# Reshaping a minibinder against a ChsH2 OB-fold domain

A histidine sits where a strand of the target turns into a loop, at one end of a site edged with arginines. The target was the ChsH2 C-terminal OB-fold domain-containing protein from Mycobacteriales, and the binder was a 93-residue miniprotein. Every structure, gain, loss and tie described here was computed, not measured.

Target sequence: MSMSSAEPALYQVDSRGVPILYGARDSTGFVSFPYQGAGSLLTGEDGTALRRVRLSGRGRIVARATVHRHPAGDIAVPFTVASIVLEEGPLVRGILAGAGYGAVGDNVRATTVAVPESGNTVCELRFEVVSEEGPR

Starting binder: MLELYYKEFDIYANAPKPENEEEIERLAEELGAEVYYFDVSMGGEEVKIYILFTKDNRMYPVAPKPVKNPREIVDLAVSIAETLSRLRRRRRN

Predicted structure:
Amino acid sequence: MSMSSAEPALYQVDSRGVPILYGARDSTGFVSFPYQGAGSLLTGEDGTALRRVRLSGRGRIVARATVHRHPAGDIAVPFTVASIVLEEGPLVRGILAGAGYGAVGDNVRATTVAVPESGNTVCELRFEVVSEEGPR
Amino acid sequence: MLELYYKEFDIYANAPKPENEEEIERLAEELGAEVYYFDVSMGGEEVKIYILFTKDNRMYPVAPKPVKNPREIVDLAVSIAETLSRLRRRRRN
């Protein structure tokens, strides 16, 4: 069974389904997401040199919206989309794992959920709250 | 119209309350719009918002009171619409 990203333009997945997010760092140190993937930019000889960097996938929720109604009713509600500022700076938006899970200010990490598809496993990106507290 | 105004639109005072869903349905039918309903949390604020989203990418946000960051609400609504579009493509296959 092979694992693939549901959105390969945004993230890759490893053999365990762990998401791999690549950003682009410019000459001033600013990081953007996603990395465009146009390999010629990595040479940098005659243009802006953008370095591909692997992002940690960790960030903080700065806003969220829990959807209770949408047209057609073909996708289960509720679900929550959050605005997340990644450690490296970029703002991304994604589905929180579990409806209503996580609050503004919570730390999150990128993860995936597996969906079987035609003999493959497709990994959809999610963000989940990281527990920072508690005894071990 | 909302494509031009989503950065500048004002989610004020004319928002229907939840008990007025029939009015929202009539407005949605009149505009040819799809109806979304969100609970939004940001900056210590909690807001219940209806979005009437037309097929030509126009949005008519309807909220019971002014919001502090209407741009973030629009960005979340767009992200929700894009998310639903992706999920629907996978479910239909």

The binder's first strand paired with the target's strand from Arg64 to Arg69, and its second helix lay across the neighboring surface. This design was the first running best. Every changed residue belongs to the binder.

## Glu21 to Met, Tyr37 to Leu

Glu21, in the first helix, had no steady contact. Tyr37, in the pairing strand, packed against target His68 and Arg69 and hydrogen-bonded to their backbone. With both changes, predicted binding held steady, and neither was kept. Met21 grazed Arg69, while Leu37 preserved tyrosine's contacts, suggesting that the ring was dispensable.

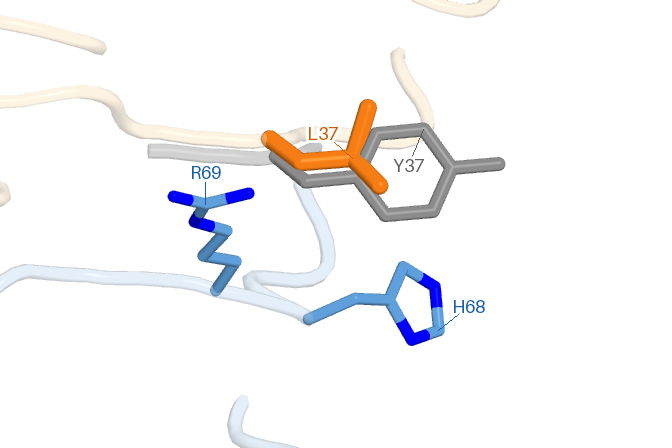
Tyr37 to Leu beside target His68 and Arg69, with the old side chain gray, the new one orange and target residues blue. Here and below, any dashes link polar atoms that lie close in one sampled model; some don't hold up in repeat predictions, and the text doesn't count them.

## Val40 to Ser, Asp75 to Tyr

Val40, on the strand, touched target Ala65; Asp75, on the second helix, formed a salt bridge with target Arg93. With these changes applied, modelled binding was reduced. Ser40 still touched Ala65 and hydrogen-bonded to the Arg64 backbone, but Tyr75 found no partner, perhaps fitting poorly beside Arg93.

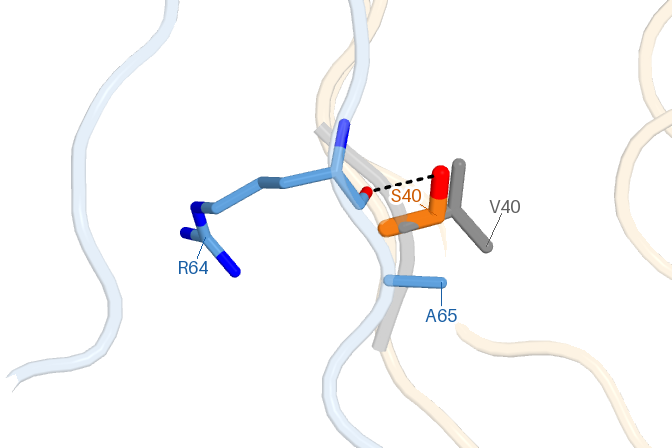
Val40 to Ser beside target Arg64 and Ala65.

## Glu21 to Tyr, Asp39 to Ala, Glu72 to Leu

Glu21 was unengaged, and Asp39 hydrogen-bonded to target His68 and the Thr66 backbone. Glu72, on the second helix, met target Ala63, Ser83 and Arg93. Introduced together, the changes were a predicted setback. The binder shifted, Tyr21 and Ala39 made no steady contact, and Leu72 kept only Ala63. Lost polar anchors may have let it slide.

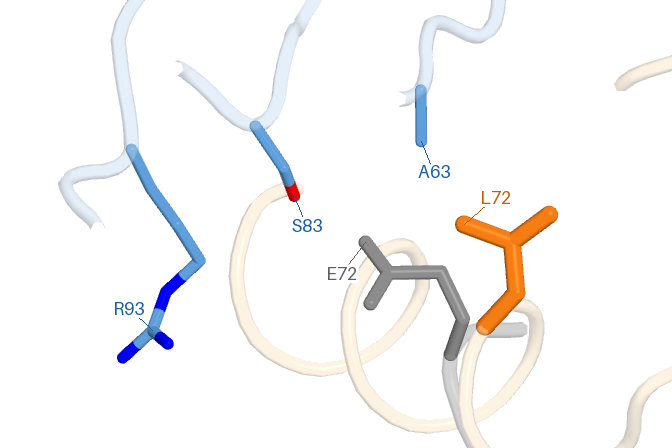
Glu72 to Leu near target Ala63, Ser83 and Arg93.

## Asp75 to Phe, Ile80 to Met

Asp75 paired with target Arg93, and Ile80, further along the helix, covered target Val67 and Val81. Incorporating both changes sharply reduced predicted affinity. Met80 traded Val67 for Ala65, Phe75 went unpartnered, and binder Glu72 lost its contacts. Another ring at 75 may have unsettled the helix, though methionine could share the blame.

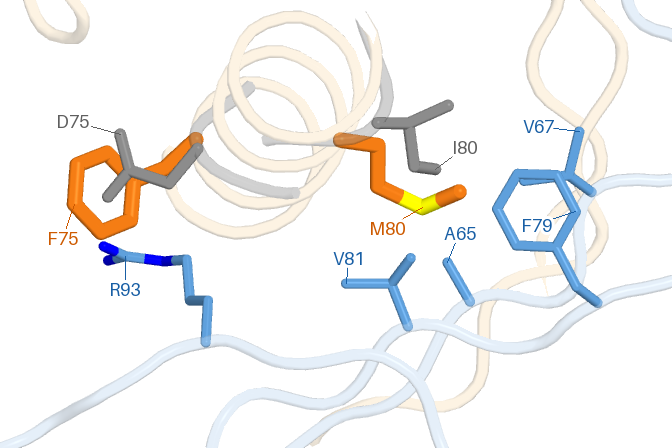
Ile80 to Met and Asp75 to Phe near target Ala65, Val67, Val81 and Arg93.

## Glu21 to Arg, Ser41 to Asp, Leu87 to Val

Glu21 had no partner, Ser41 bonded backbone to backbone with target Arg64, and Leu87, on the second helix, touched target Ile75. With these changes in place, computed binding fell steeply. Arg21 stayed free, Val87 kept Ile75, and Asp41 added target Val104 without forming a salt bridge to Arg64. Packing loosened elsewhere, for no evident reason.

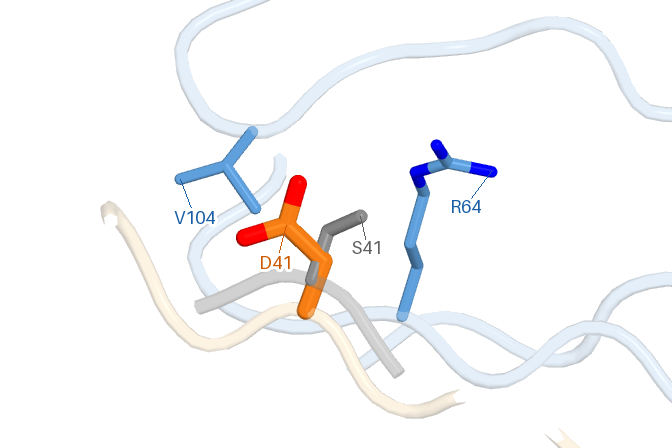
Ser41 to Asp beside target Arg64 and Val104.

## Tyr36 to Thr, Glu72 to Leu

Tyr36 lay against the target's loop residues His70 and Pro71, while Glu72 reached target Ala63, Ser83 and Arg93. With this pair, predicted binding weakened greatly. The binder could not be placed reliably. Threonine probably offered the loop too little surface, but its effect was not isolated.

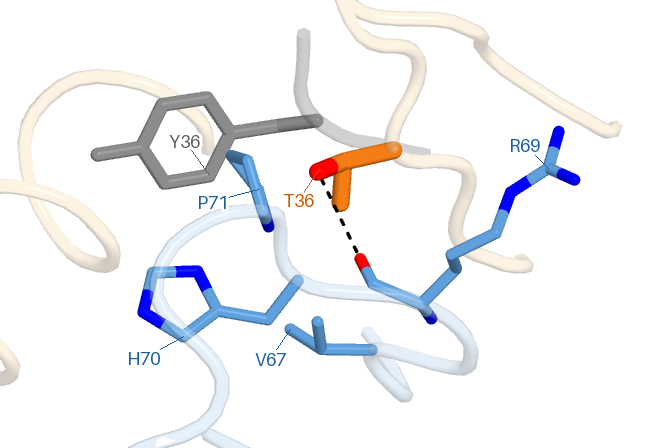
Tyr36 to Thr near target Val67, Arg69, His70 and Pro71.

## Glu34 to Ile, Arg90 to Tyr

Glu34, on the strand, touched target Pro71. Arg90, late in the second helix, formed salt bridges with target Glu117 and Glu124. With the changes applied, expected binding was reduced. Ile34 retained Pro71, and Tyr90 rested on target Ala6 and Glu7. Removing a positive charge from an acidic patch was a plausible cost.

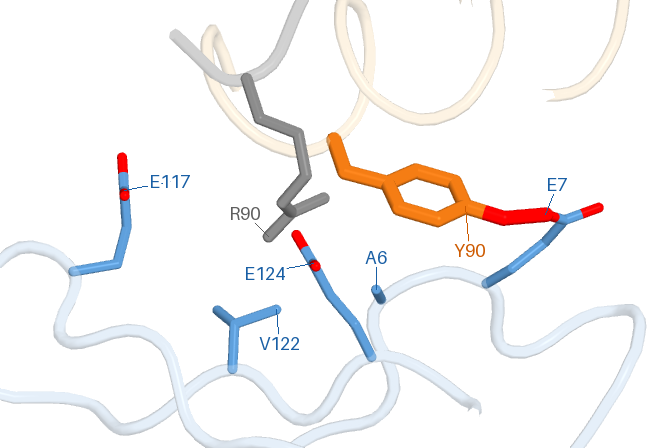
Arg90 to Tyr near target Ala6, Glu7, Glu117 and Glu124.

## Glu34 to Arg, Glu72 to Asp

Glu34 touched target Pro71, and Glu72 held target Ser83 and Arg93. In this binder, the pair was predicted to be neutral and was not kept. Arg34 still met Pro71, but the shorter Asp72 lost its partners, and binder Asp75 left Arg93. Those salt bridges were apparently not essential.

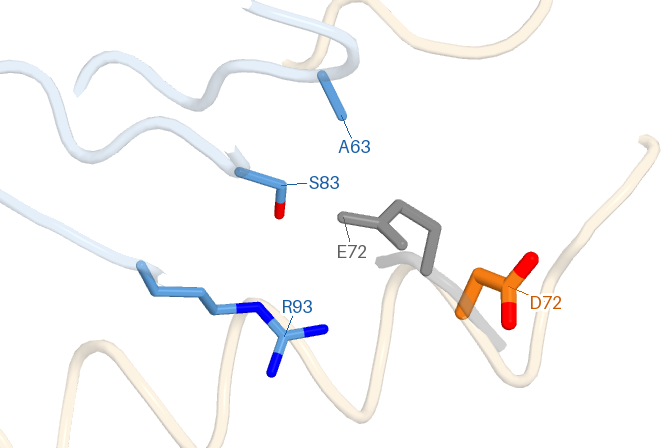
Glu72 to Asp near target Ala63, Ser83 and Arg93.

## Tyr37 to Asn, Val40 to Asp, Leu87 to Met

These positions packed against target His68 and Arg69, Ala65, and Ile75, respectively. Incorporating the changes cut predicted affinity drastically. No dependable binding arrangement emerged. Asparagine and aspartate both favor strands poorly and may have disrupted the pairing.

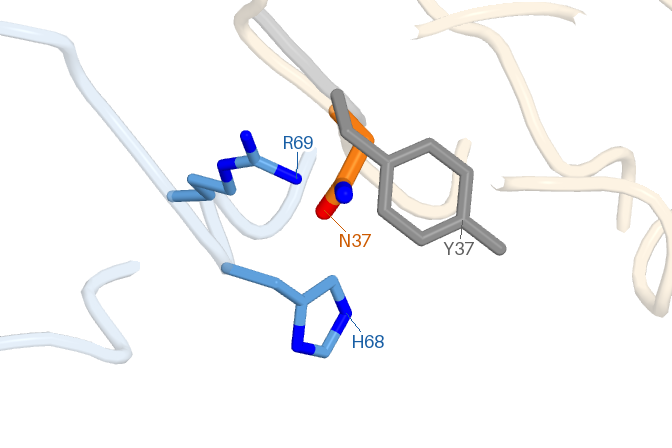
Tyr37 to Asn beside target His68 and Arg69.

## Tyr37 to Val, Ser41 to Glu, Asp75 to Gln

Tyr37 and Ser41 paired with the target strand, and Asp75 with target Arg93. With all three changes in place, modelled binding rose, making this the running best. Strand-favoring Val37 kept the backbone bonds, and Gln75 still touched Arg93. Glu41 met target Val104 and formed a salt bridge with Arg64, perhaps through reach that aspartate had lacked. No change could be credited alone.

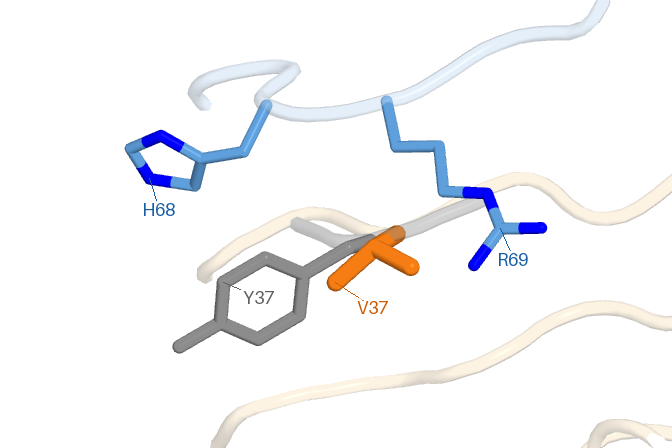
Tyr37 to Val beside target His68 and Arg69.

## Phe38 to Leu, Arg88 to Tyr, Arg90 to Tyr

Phe38, on the strand, covered target Ala65 and Val67. On the helix, Arg88 touched target Ala72 and Ile75, and Arg90 paired with target Glu124. With these changes, predicted binding weakened. Leu38 kept only Val67, Tyr88 only Ala72, and Tyr90 lay on target Ala6 and Val122. Thinner packing and the missing salt bridge may both have mattered.

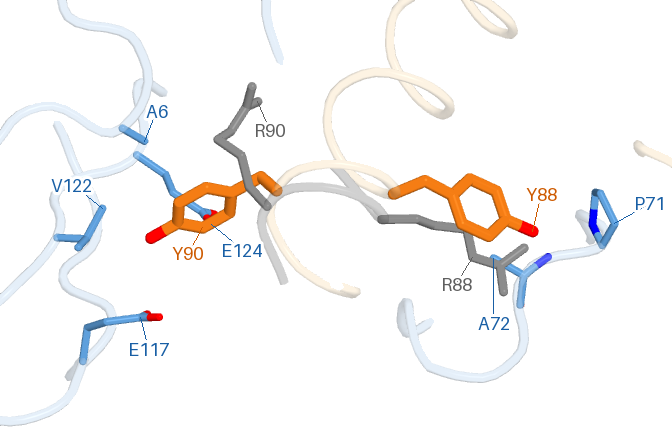
Arg90 to Tyr and Arg88 to Tyr near target Ala6, Ala72 and Glu124, with the old binder laid onto the new pose.

## Met42 to Pro, Leu87 to Ile, Arg90 to Phe

Met42, on the strand, touched target Ala63; Leu87 touched target Ile75; Arg90 held target Glu124. With this set applied, computed binding was reduced. The binder moved, Pro42 lost contact, and Ile87 met target Glu7. Phe90 settled on target Ile75, Phe79 and Ile95, but that hydrophobic packing apparently did not offset the losses.

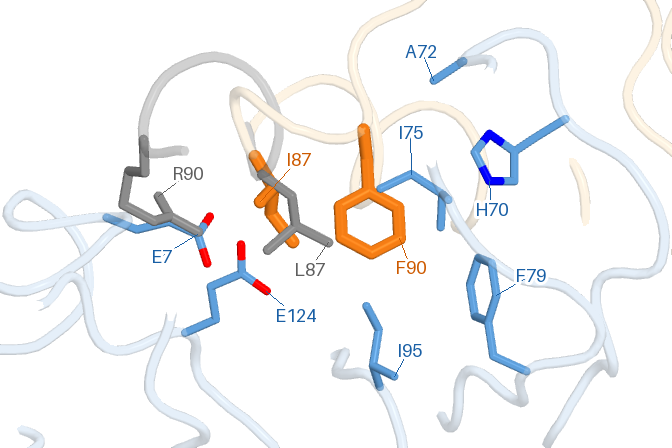
Arg90 to Phe and Leu87 to Ile near target Glu7, Ile75, Phe79 and Ile95, with the old binder laid onto the new pose.

## Leu76 to Thr, Arg86 to Gln

On the second helix, Leu76 packed against target Ala65 and Val81, and Arg86 formed a salt bridge with target Glu7. Introduced here, the changes were a predicted setback. Gln86 lost its partner, and Thr76 only brushed target Ser83 and Arg93. Threonine was probably too small to fill the space.

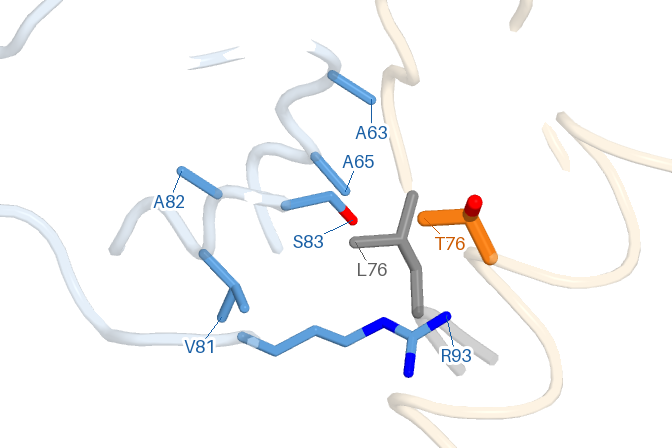
Leu76 to Thr near target Ala65, Val81, Ser83 and Arg93.

## Phe38 to Tyr, Leu84 to Gln

Phe38 covered target Ala65 and Val67, while Leu84, on the helix, nestled among target His70, Ile75 and Phe79. Incorporating these changes severely reduced predicted affinity. The binder's placement became uncertain. Both added polar groups to largely hydrophobic surroundings, where shedding water would likely be costly.

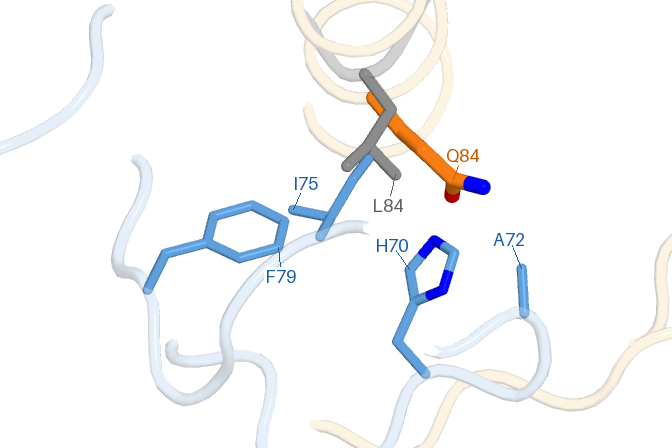
Leu84 to Gln near target His70, Ala72, Ile75 and Phe79.

## Tyr36 to Phe, Glu41 to Met, Gln75 to Asp

Tyr36 touched target His70 and Pro71, Glu41 paired with target Arg64, and Gln75 leaned on target Arg93. With the changes in place, expected binding fell. Phe36 kept its contacts, and Asp75 regained the Arg93 salt bridge. Met41 packed on target Arg64, Ala103 and Val104 without a charge, hinting that the Arg64 salt bridge was the more valuable.

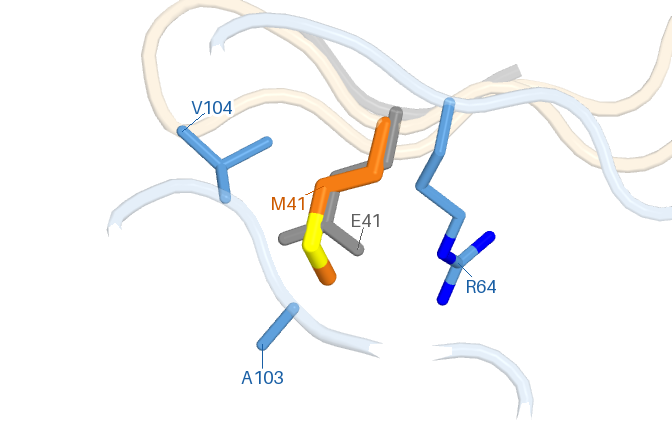
Glu41 to Met beside target Arg64, Ala103 and Val104.

## Lys48 to Arg, Phe53 to His

Both residues sat in the binder's second strand, without steady target contact. With these changes, predicted binding improved, and the design became the running best. Arg48 only skimmed target His68, and His53 stayed clear. The contacts did not explain the gain.

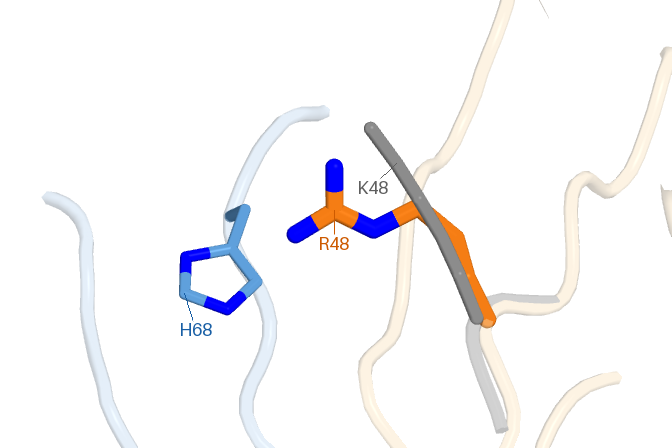
Lys48 to Arg near target His68.

## Phe38 to Met, Leu76 to Phe

Phe38 now touched only target Val67, and Leu76 met target Ala65 and Arg93. With both changes applied, modelled binding was enhanced, and they were kept. Met38 retained Val67, while Phe76 spread across target Ala63, Arg64, Ala65, Ser83 and Arg93. The ring probably filled room left by the small alanines, although methionine may also have helped.

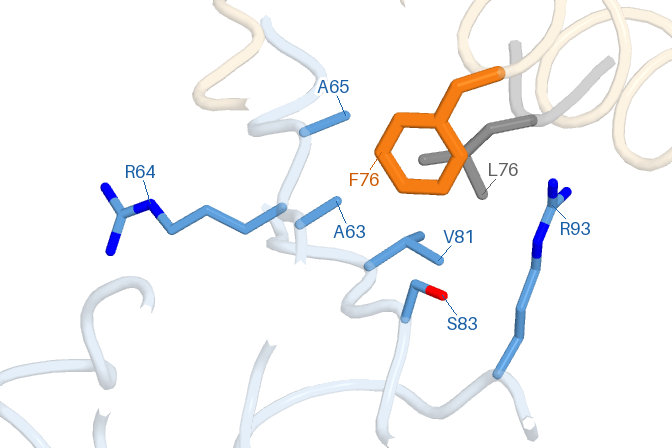
Leu76 to Phe against target Ala63, Arg64, Ala65, Ser83 and Arg93.

## The resulting binder

That last design was the overall best, with a confidently modelled interface and far better predicted binding than the start. It carried Val37, Met38, Glu41, Arg48, His53, Gln75 and Phe76.

Final binder: MLELYYKEFDIYANAPKPENEEEIERLAEELGAEVYVMDVEMGGEEVRIYILHTKDNRMYPVAPKPVKNPREIVQFAVSIAETLSRLRRRRRN

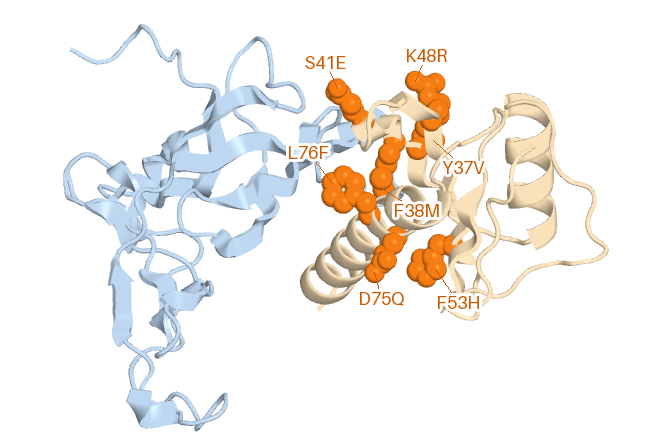
The whole final complex, with the target pale blue, the binder pale orange and side chains differing from the start as orange spheres.

## What this target wants

The predictions favor a binder strand paired with target Arg64 through Arg69. Along it, they favor an aromatic ring at binder position 36 against the His70 loop, a strand-friendly residue at 37, methionine at 38 over Val67, aspartate at 39 beside His68, and glutamate at 41 reaching Arg64.

On the helix, they favor a large hydrophobic side chain at 76 over target Ala63 and Ala65, with aliphatic residues at 80 and 84 covering target Val81 and Phe79. Salt bridges to target Arg93 appeared optional.

Because changes always came in groups, the warnings are tentative. The predictions disfavor rings at binder positions 75 and 90, leucine at 72, threonine at 36 or 76, asparagine at 37, aspartate at 40 or 41, and polar groups at 38 or 84.